The starting design is a 76-residue helical minibinder that lays its first two helices against a largely acidic patch on a MOSC domain-containing protein.

Target sequence: MTDGVSTALDTNGEGAVAQAPASTMAGSIAGIARHARAKSPMEVIDDVEITIEAGLHGDFRGRVKPGGKGRRQVTLLERGDWDAAMAEVGRDIPWYERRANLLVDSFDLPQIPGTRLRIGADVVLEVTRHTDPCDRMDALAPGLFAALTPDWRGGACTRVLMGGRIAVGDEIRIEEP

Starting binder: SSEELARELKKRYAYLLRQVAEGDDFALMKLVRRLVRKVDDEDEEVWDFFYNQLSPENRERYRELRREFREEYRRQ

The predicted pose of the binder on its target:
Amino acid sequence: MTDGVSTALDTNGEGAVAQAPASTMAGSIAGIARHARAKSPMEVIDDVEITIEAGLHGDFRGRVKPGGKGRRQVTLLERGDWDAAMAEVGRDIPWYERRANLLVDSFDLPQIPGTRLRIGADVVLEVTRHTDPCDRMDALAPGLFAALTPDWRGGACTRVLMGGRIAVGDEIRIEEP
Amino acid sequence: SSEELARELKKRYAYLLRQVAEGDDFALMKLVRRLVRKVDDEDEEVWDFFYNQLSPENRERYRELRREFREEYRRQ
């Protein structure tokens, strides 16, 4: 019961906790979205180029202003956090109405600025801060602002350290320093 | 109080507790990491409260994760 079989069995969802990871558990990119202009509808896409200069290709928010540090180039949202907020407000609103760029599955977004995230082979992002909800979330659903406030449920802002192409299904993991 | 904190955190993390009961290994790790950030290391009443919500097969792992993530958090 203490051999590699228990690790494989842990992936079967038997209620047993995974083996202690090599410091991190990998998750996956479950969705990608962008918007071309302020307040335009989100476009859900399957893959995208990410660059140091502009964040997601075609995304309005991701450009680094001259002299700026670009602390909000790519925003990430955990599916579980969105689902918890939806349960609290009694609604079933698509995740991209949060206006985040990346939906992640099976991944606990770190709440420590400076933490690096690797997506696929090439992309590295650095966590900068909580994506604080704005009170316009209550226009989307009563109580949504409050439901997104605790525990970084609103998601994480990142800046791009290394660019590359990503796709839905790609692995995301915390990159060790 | 410990009772008030436990009640509030149970409400907040009920979705994780359901996922743990369904065998979601990731949910247990996320639950413990959140508790380490919210619960004093010495507040055994709250730690025991959540321990008692878990199935026997998850309890040993819960204690291991508590130790691991406590050390991780203290190094931040």

All structures and binding changes described here are computed predictions, not experimental observations.

Binder helix 2 supplies most of the positive charge: K30, R33, R34 and K38 form salt bridges among the target's E78, D81, D108 and D151. Beside them, binder F26 rests on target S106, F107 and D108. From helix 1, R12 and Y13 reach target D151, and Y15 lies against target A84. Every swap below is in the binder.

Once Y13F/Y15R is made, the binder is predicted to grip far more loosely than the start. F13 lacks the hydroxyl for hydrogen bonding to target D151, and R15 puts a charge where a ring covered target A84. The mutant cannot be placed reliably, and neither swap can be blamed alone.

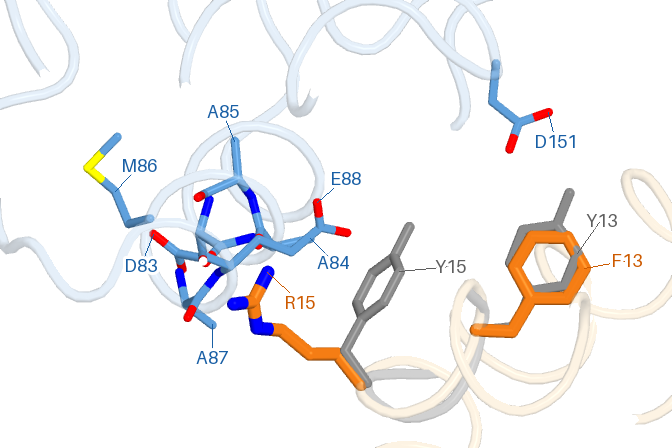
Y13F/Y15R laid onto the earlier pose, with old side chains gray, new ones orange, and target residues, including A84 and D151, blue. Dashes in these pictures mark polar contacts in a single prediction; the description keeps to bonds found in a majority of the models.

Carrying F26Y, the binder is impaired in predicted binding. The only addition is a hydroxyl on the ring that meets target S106, F107 and D108. Its position is uncertain, but this spot may have little room for a polar tip.

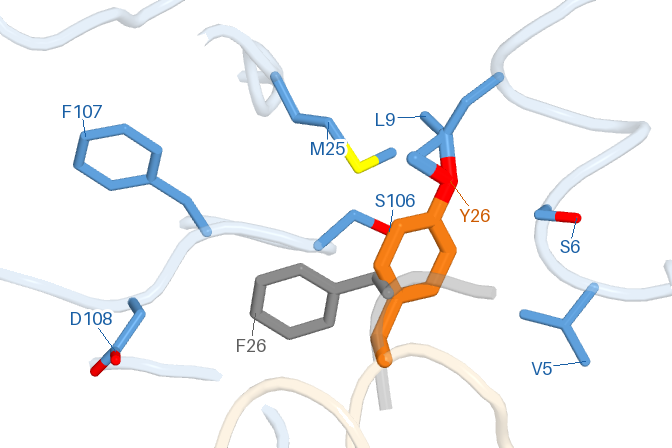
F26Y beside target S106, F107 and D108.

For F26W/L28H/R34Y, the computed verdict is a loss. The ring at 26 grows, and position 34 gives up the charge that paired with target E78 and D108, while L28 had no lasting contact. Bulk or lost charge could be responsible, but there is no dependable structure to decide.

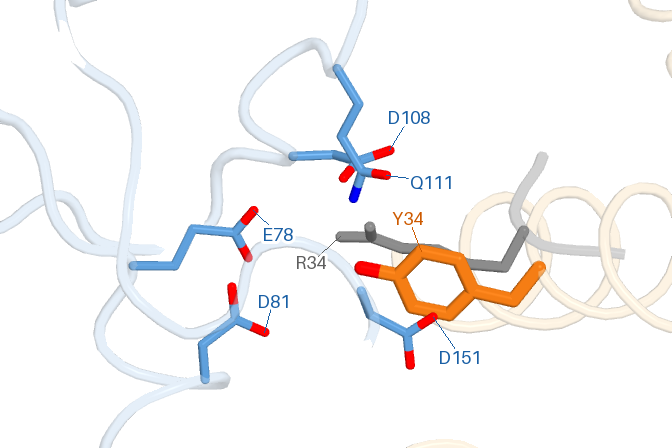
R34Y with target E78, D81, D108 and D151.

With R12M/F26L/K38R, the binder is expected to bind less tightly. Methionine cannot keep R12's salt bridge to target D151, and leucine lacks F26's flat aromatic face, although position 38 stays positive. The mutant's placement is unresolved, so these are only candidate causes.

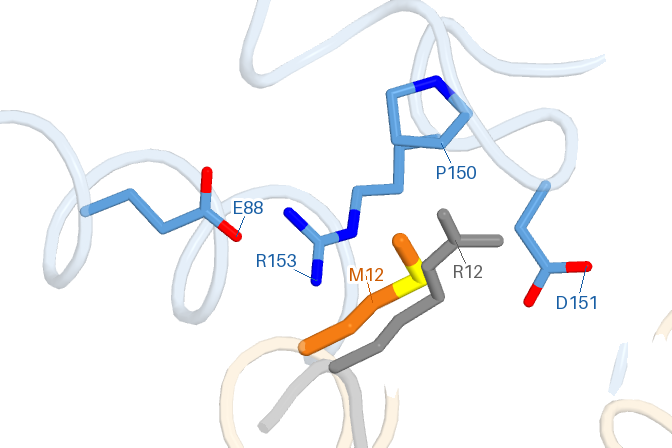
R12M with target P150, D151 and R153.

Given K38I, the modelled binder engages the target about as before. The salt bridge from 38 to target D151 disappears and the binder shifts: Y13 leaves D151, while Y15 hydrogen bonds to it and leans on target R153. The new contacts may offset the lost ones, and the start remains the best design so far.

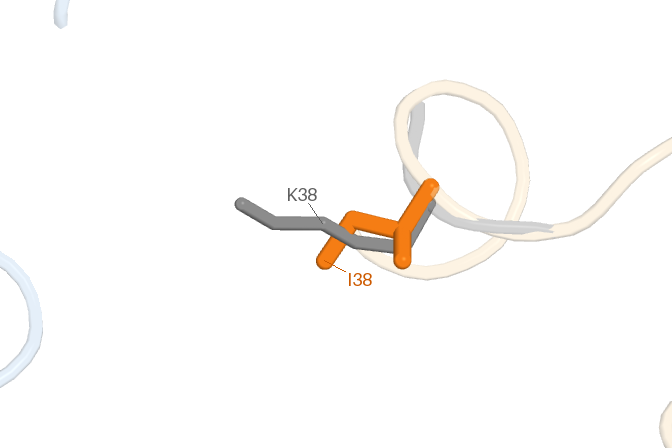
K38I with the old binder laid onto the new pose and no target residue near enough to draw.

Applied to the starting design, Y13W disfavors predicted binding. Tyrosine both touched and hydrogen bonded to target D151, and no clear arrangement emerges for tryptophan. Since K38I shed those contacts at no net cost, the larger ring may be the trouble.

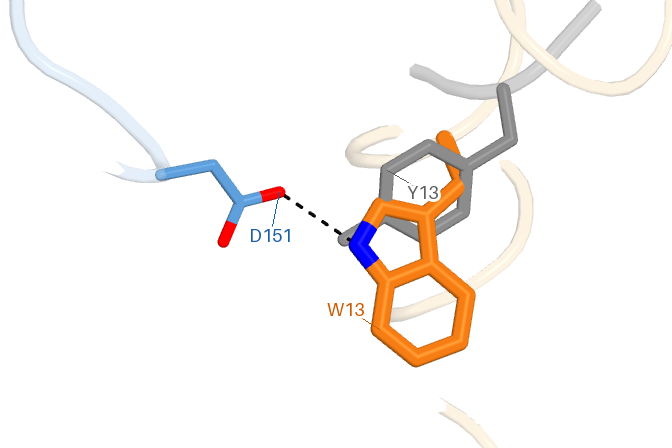
Y13W beside target D151.

Once D25E/N58R/R61E is made, the computed grip loosens. D25 and N58 had no stable partners on the target, and R61 only grazed target Q19. Those contacts do not explain the loss, and the mutant yields no trustworthy complex.

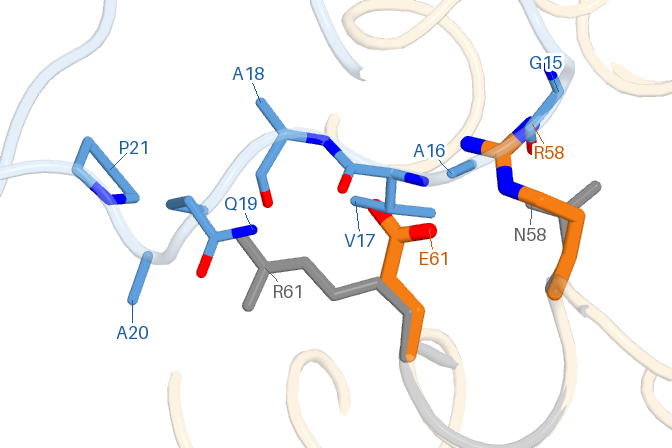
N58R and R61E laid onto the earlier pose, near target G15 through P21.

Carrying L16E/R63D, the binder improves in predicted binding and becomes the best design so far. L16 had no regular partner, whereas E16 forms a salt bridge with target R153, a basic residue amid the acids. Position 63 stays out of the interface. As the binder resettles, Y15 spreads onto target D83 and A87, R34 gains target D81, and Y13 leaves target D151. The E16 charge pair is the likelier cause, though the swaps are not tested separately.

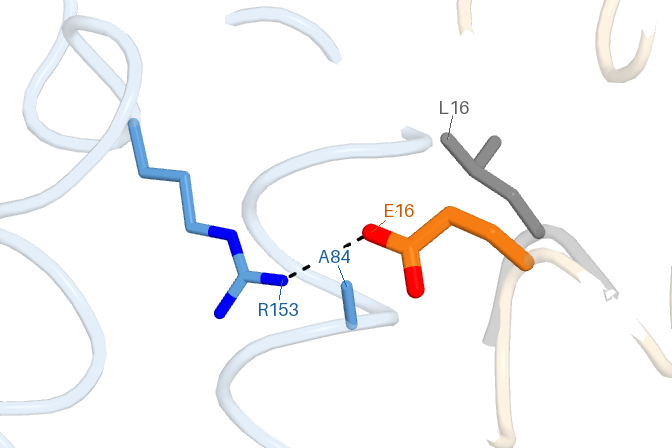
L16E with target A84 and R153, the old binder laid onto the new pose.

For K30R/E71H on this new background, the predicted verdict is a large loss. K30 bridged target E78 and D81, and E71 lay against target L9. No convincing fit is found for the mutant. Arginine keeps the charge, so if position 30 is responsible, side-chain shape probably matters there too.

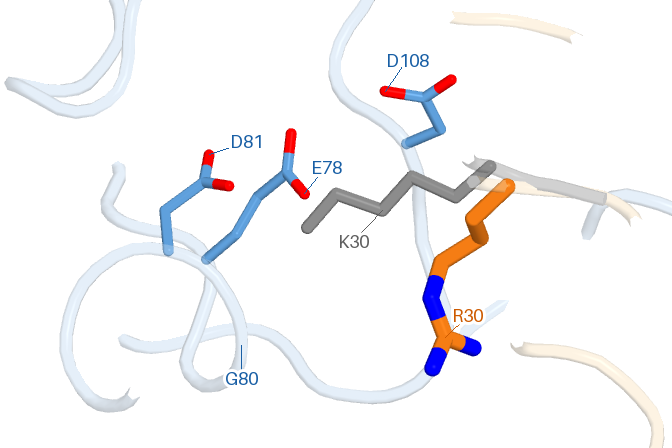
K30R laid onto the earlier pose, with target E78, D81 and D108.

With R34M/R75F, the binder is expected to bind far less tightly. R34 paired with target E78, D81 and D108, while R75 merely brushed target Q19. The new geometry is uncertain, but removing a positive charge from that acidic cluster is the natural suspect.

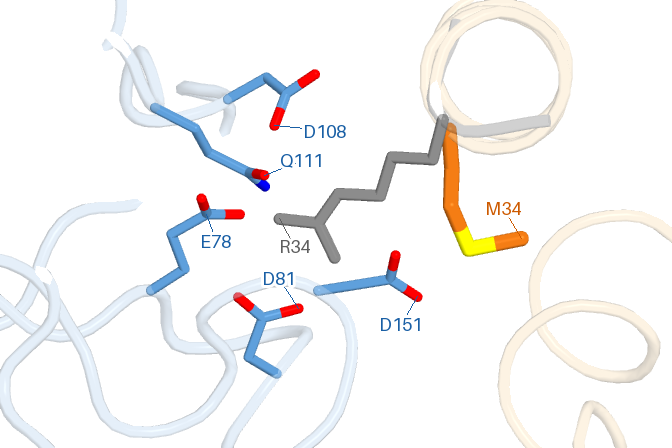
R34M laid onto the earlier pose, with target E78, D81 and D108.

Given E16R/R34E/E71Q, the binder is predicted to engage the target much less readily. In the previous arrangement, R16 would face target R153, and E34 would face the acids that R34 held; Q71 also alters the residue touching target L9. Repulsion is plausible, although the mutant has no well-defined position in which to check it.

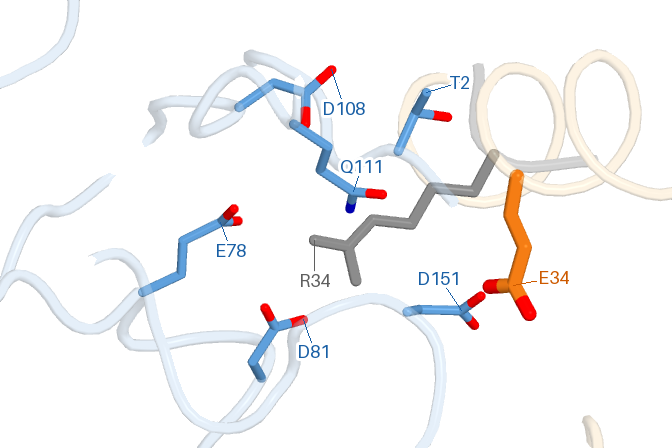
R34E among target E78, D81, D108 and D151.

Applied to the best design so far, Q19K/D43N/Y73L favors predicted binding, and all three swaps are kept. L73 makes a hydrophobic contact with target V17 that tyrosine did not sustain, and a shift lets binder R33 hydrogen bond to target S23. Positions 19 and 43 hold no lasting contact before or after. L73 may contribute, but its share is unknown.

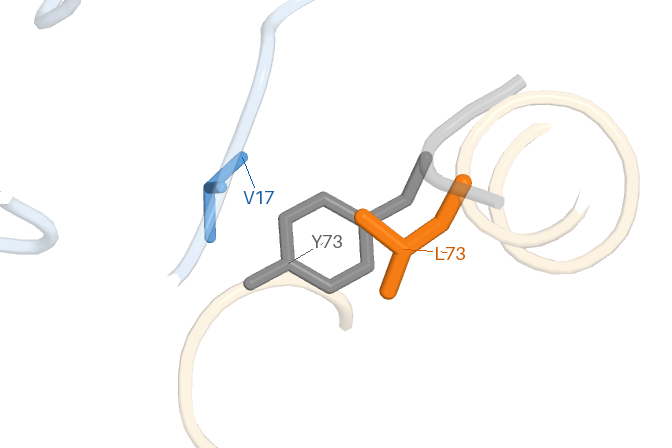
Y73L beside target V17, the old binder laid onto the new pose.

Once R12E/R33P/E72A is made, the modelled grip is far looser. E12 keeps the backbone hydrogen bond to target R153, but loses the salt bridges R12 had acquired with target D10 and E88 and sits near the like-charged target D151. P33 forfeits the bridge to target D108 and may distort helix 2. Neither P33 nor A72 retains its hydrogen bond to target S23, so the damage could have several sources.

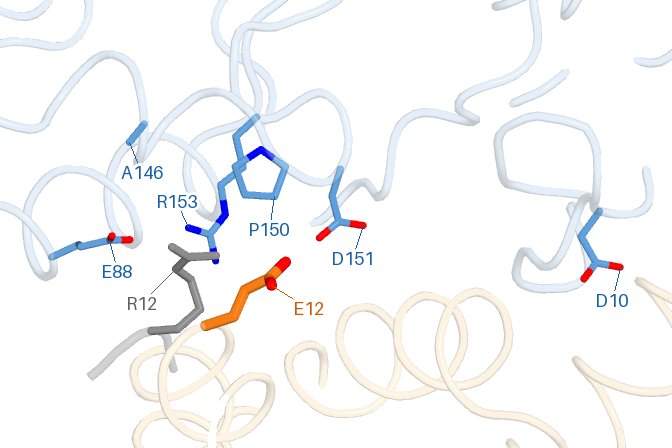
R12E with target D10, E88, D151 and R153.

Carrying Y51R, the binder is improved in computed binding, and the swap is retained. Neither side chain at this helix 3 position keeps contact with the target. The binder shifts, restoring Y13 against target D151 and R37's hydrogen bond to target Q111, while R12 loses target E88 and R33 loses target S23. The benefit seems indirect, perhaps from extra positive charge near an acidic partner; the contacts do not settle it.

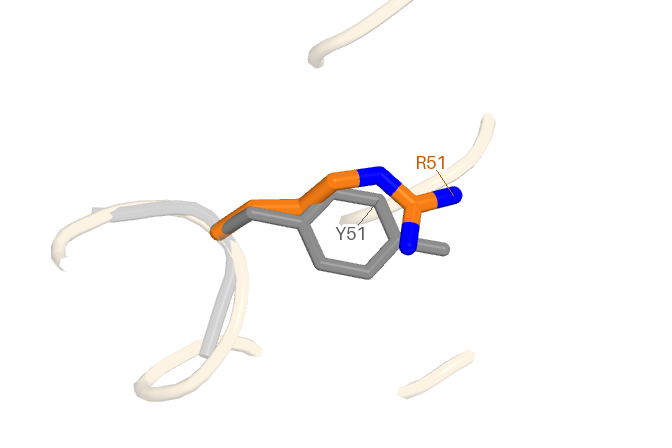
Y51R with the old binder laid onto the new pose and no target residue within drawing range.

For R12L/Y15R, the predicted verdict is a large loss. L12 still touches target P150 and keeps its backbone hydrogen bond. R15 even gains a salt bridge to target D83, though it no longer covers target A87. Elsewhere, binder E16 loses target R153 and binder R37 loses target Q111, suggesting that the rearrangement costs more than the new contacts repay.

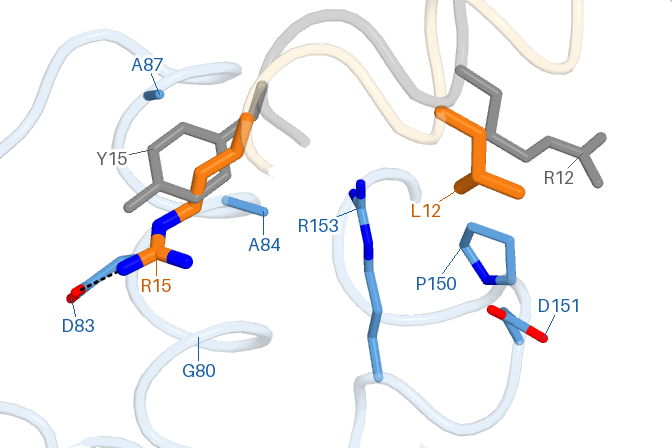
R12L/Y15R with target D83, A84, A87, P150 and R153.

The best design overall carries L16E/Q19K/D43N/Y51R/R63D/Y73L. It is predicted to bind far better than the start, with a confidently modelled interface.

Final binder: SSEELARELKKRYAYELRKVAEGDDFALMKLVRRLVRKVDDENEEVWDFFRNQLSPENRERYDELRREFREELRRQ

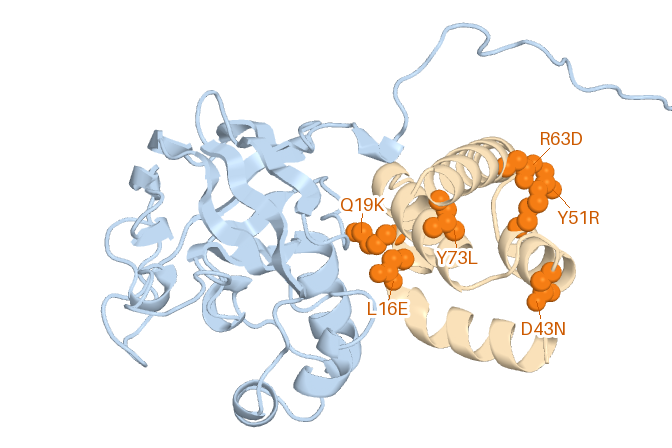
The whole final complex, with the target pale blue, the binder pale orange, and side chains that differ from the start as orange spheres.

Against this target, the predictions favor a basic face on binder helix 2: lysine at 30 for target E78 and D81, arginines at 33 and 34 for target D108, and arginine at 37 for target Q111. Binder K38 appears more negotiable. Phenylalanine suits position 26, where even tyrosine fares worse.

On helix 1, they favor arginine at 12 by target P150, tyrosine at 13 by target D151, tyrosine at 15 across target D83, A84 and A87, and glutamate at 16 opposite target R153. Binder E68, F69 and E72 extend the interface over target P21 to S23, and arginine at 51 helps from outside it.

The predictions argue against tryptophan at 13. With less certainty, because the swaps came in groups, they also discourage removing or reversing the charges at 12 and 34, arginine at 15, 16 or 30, and proline at 33.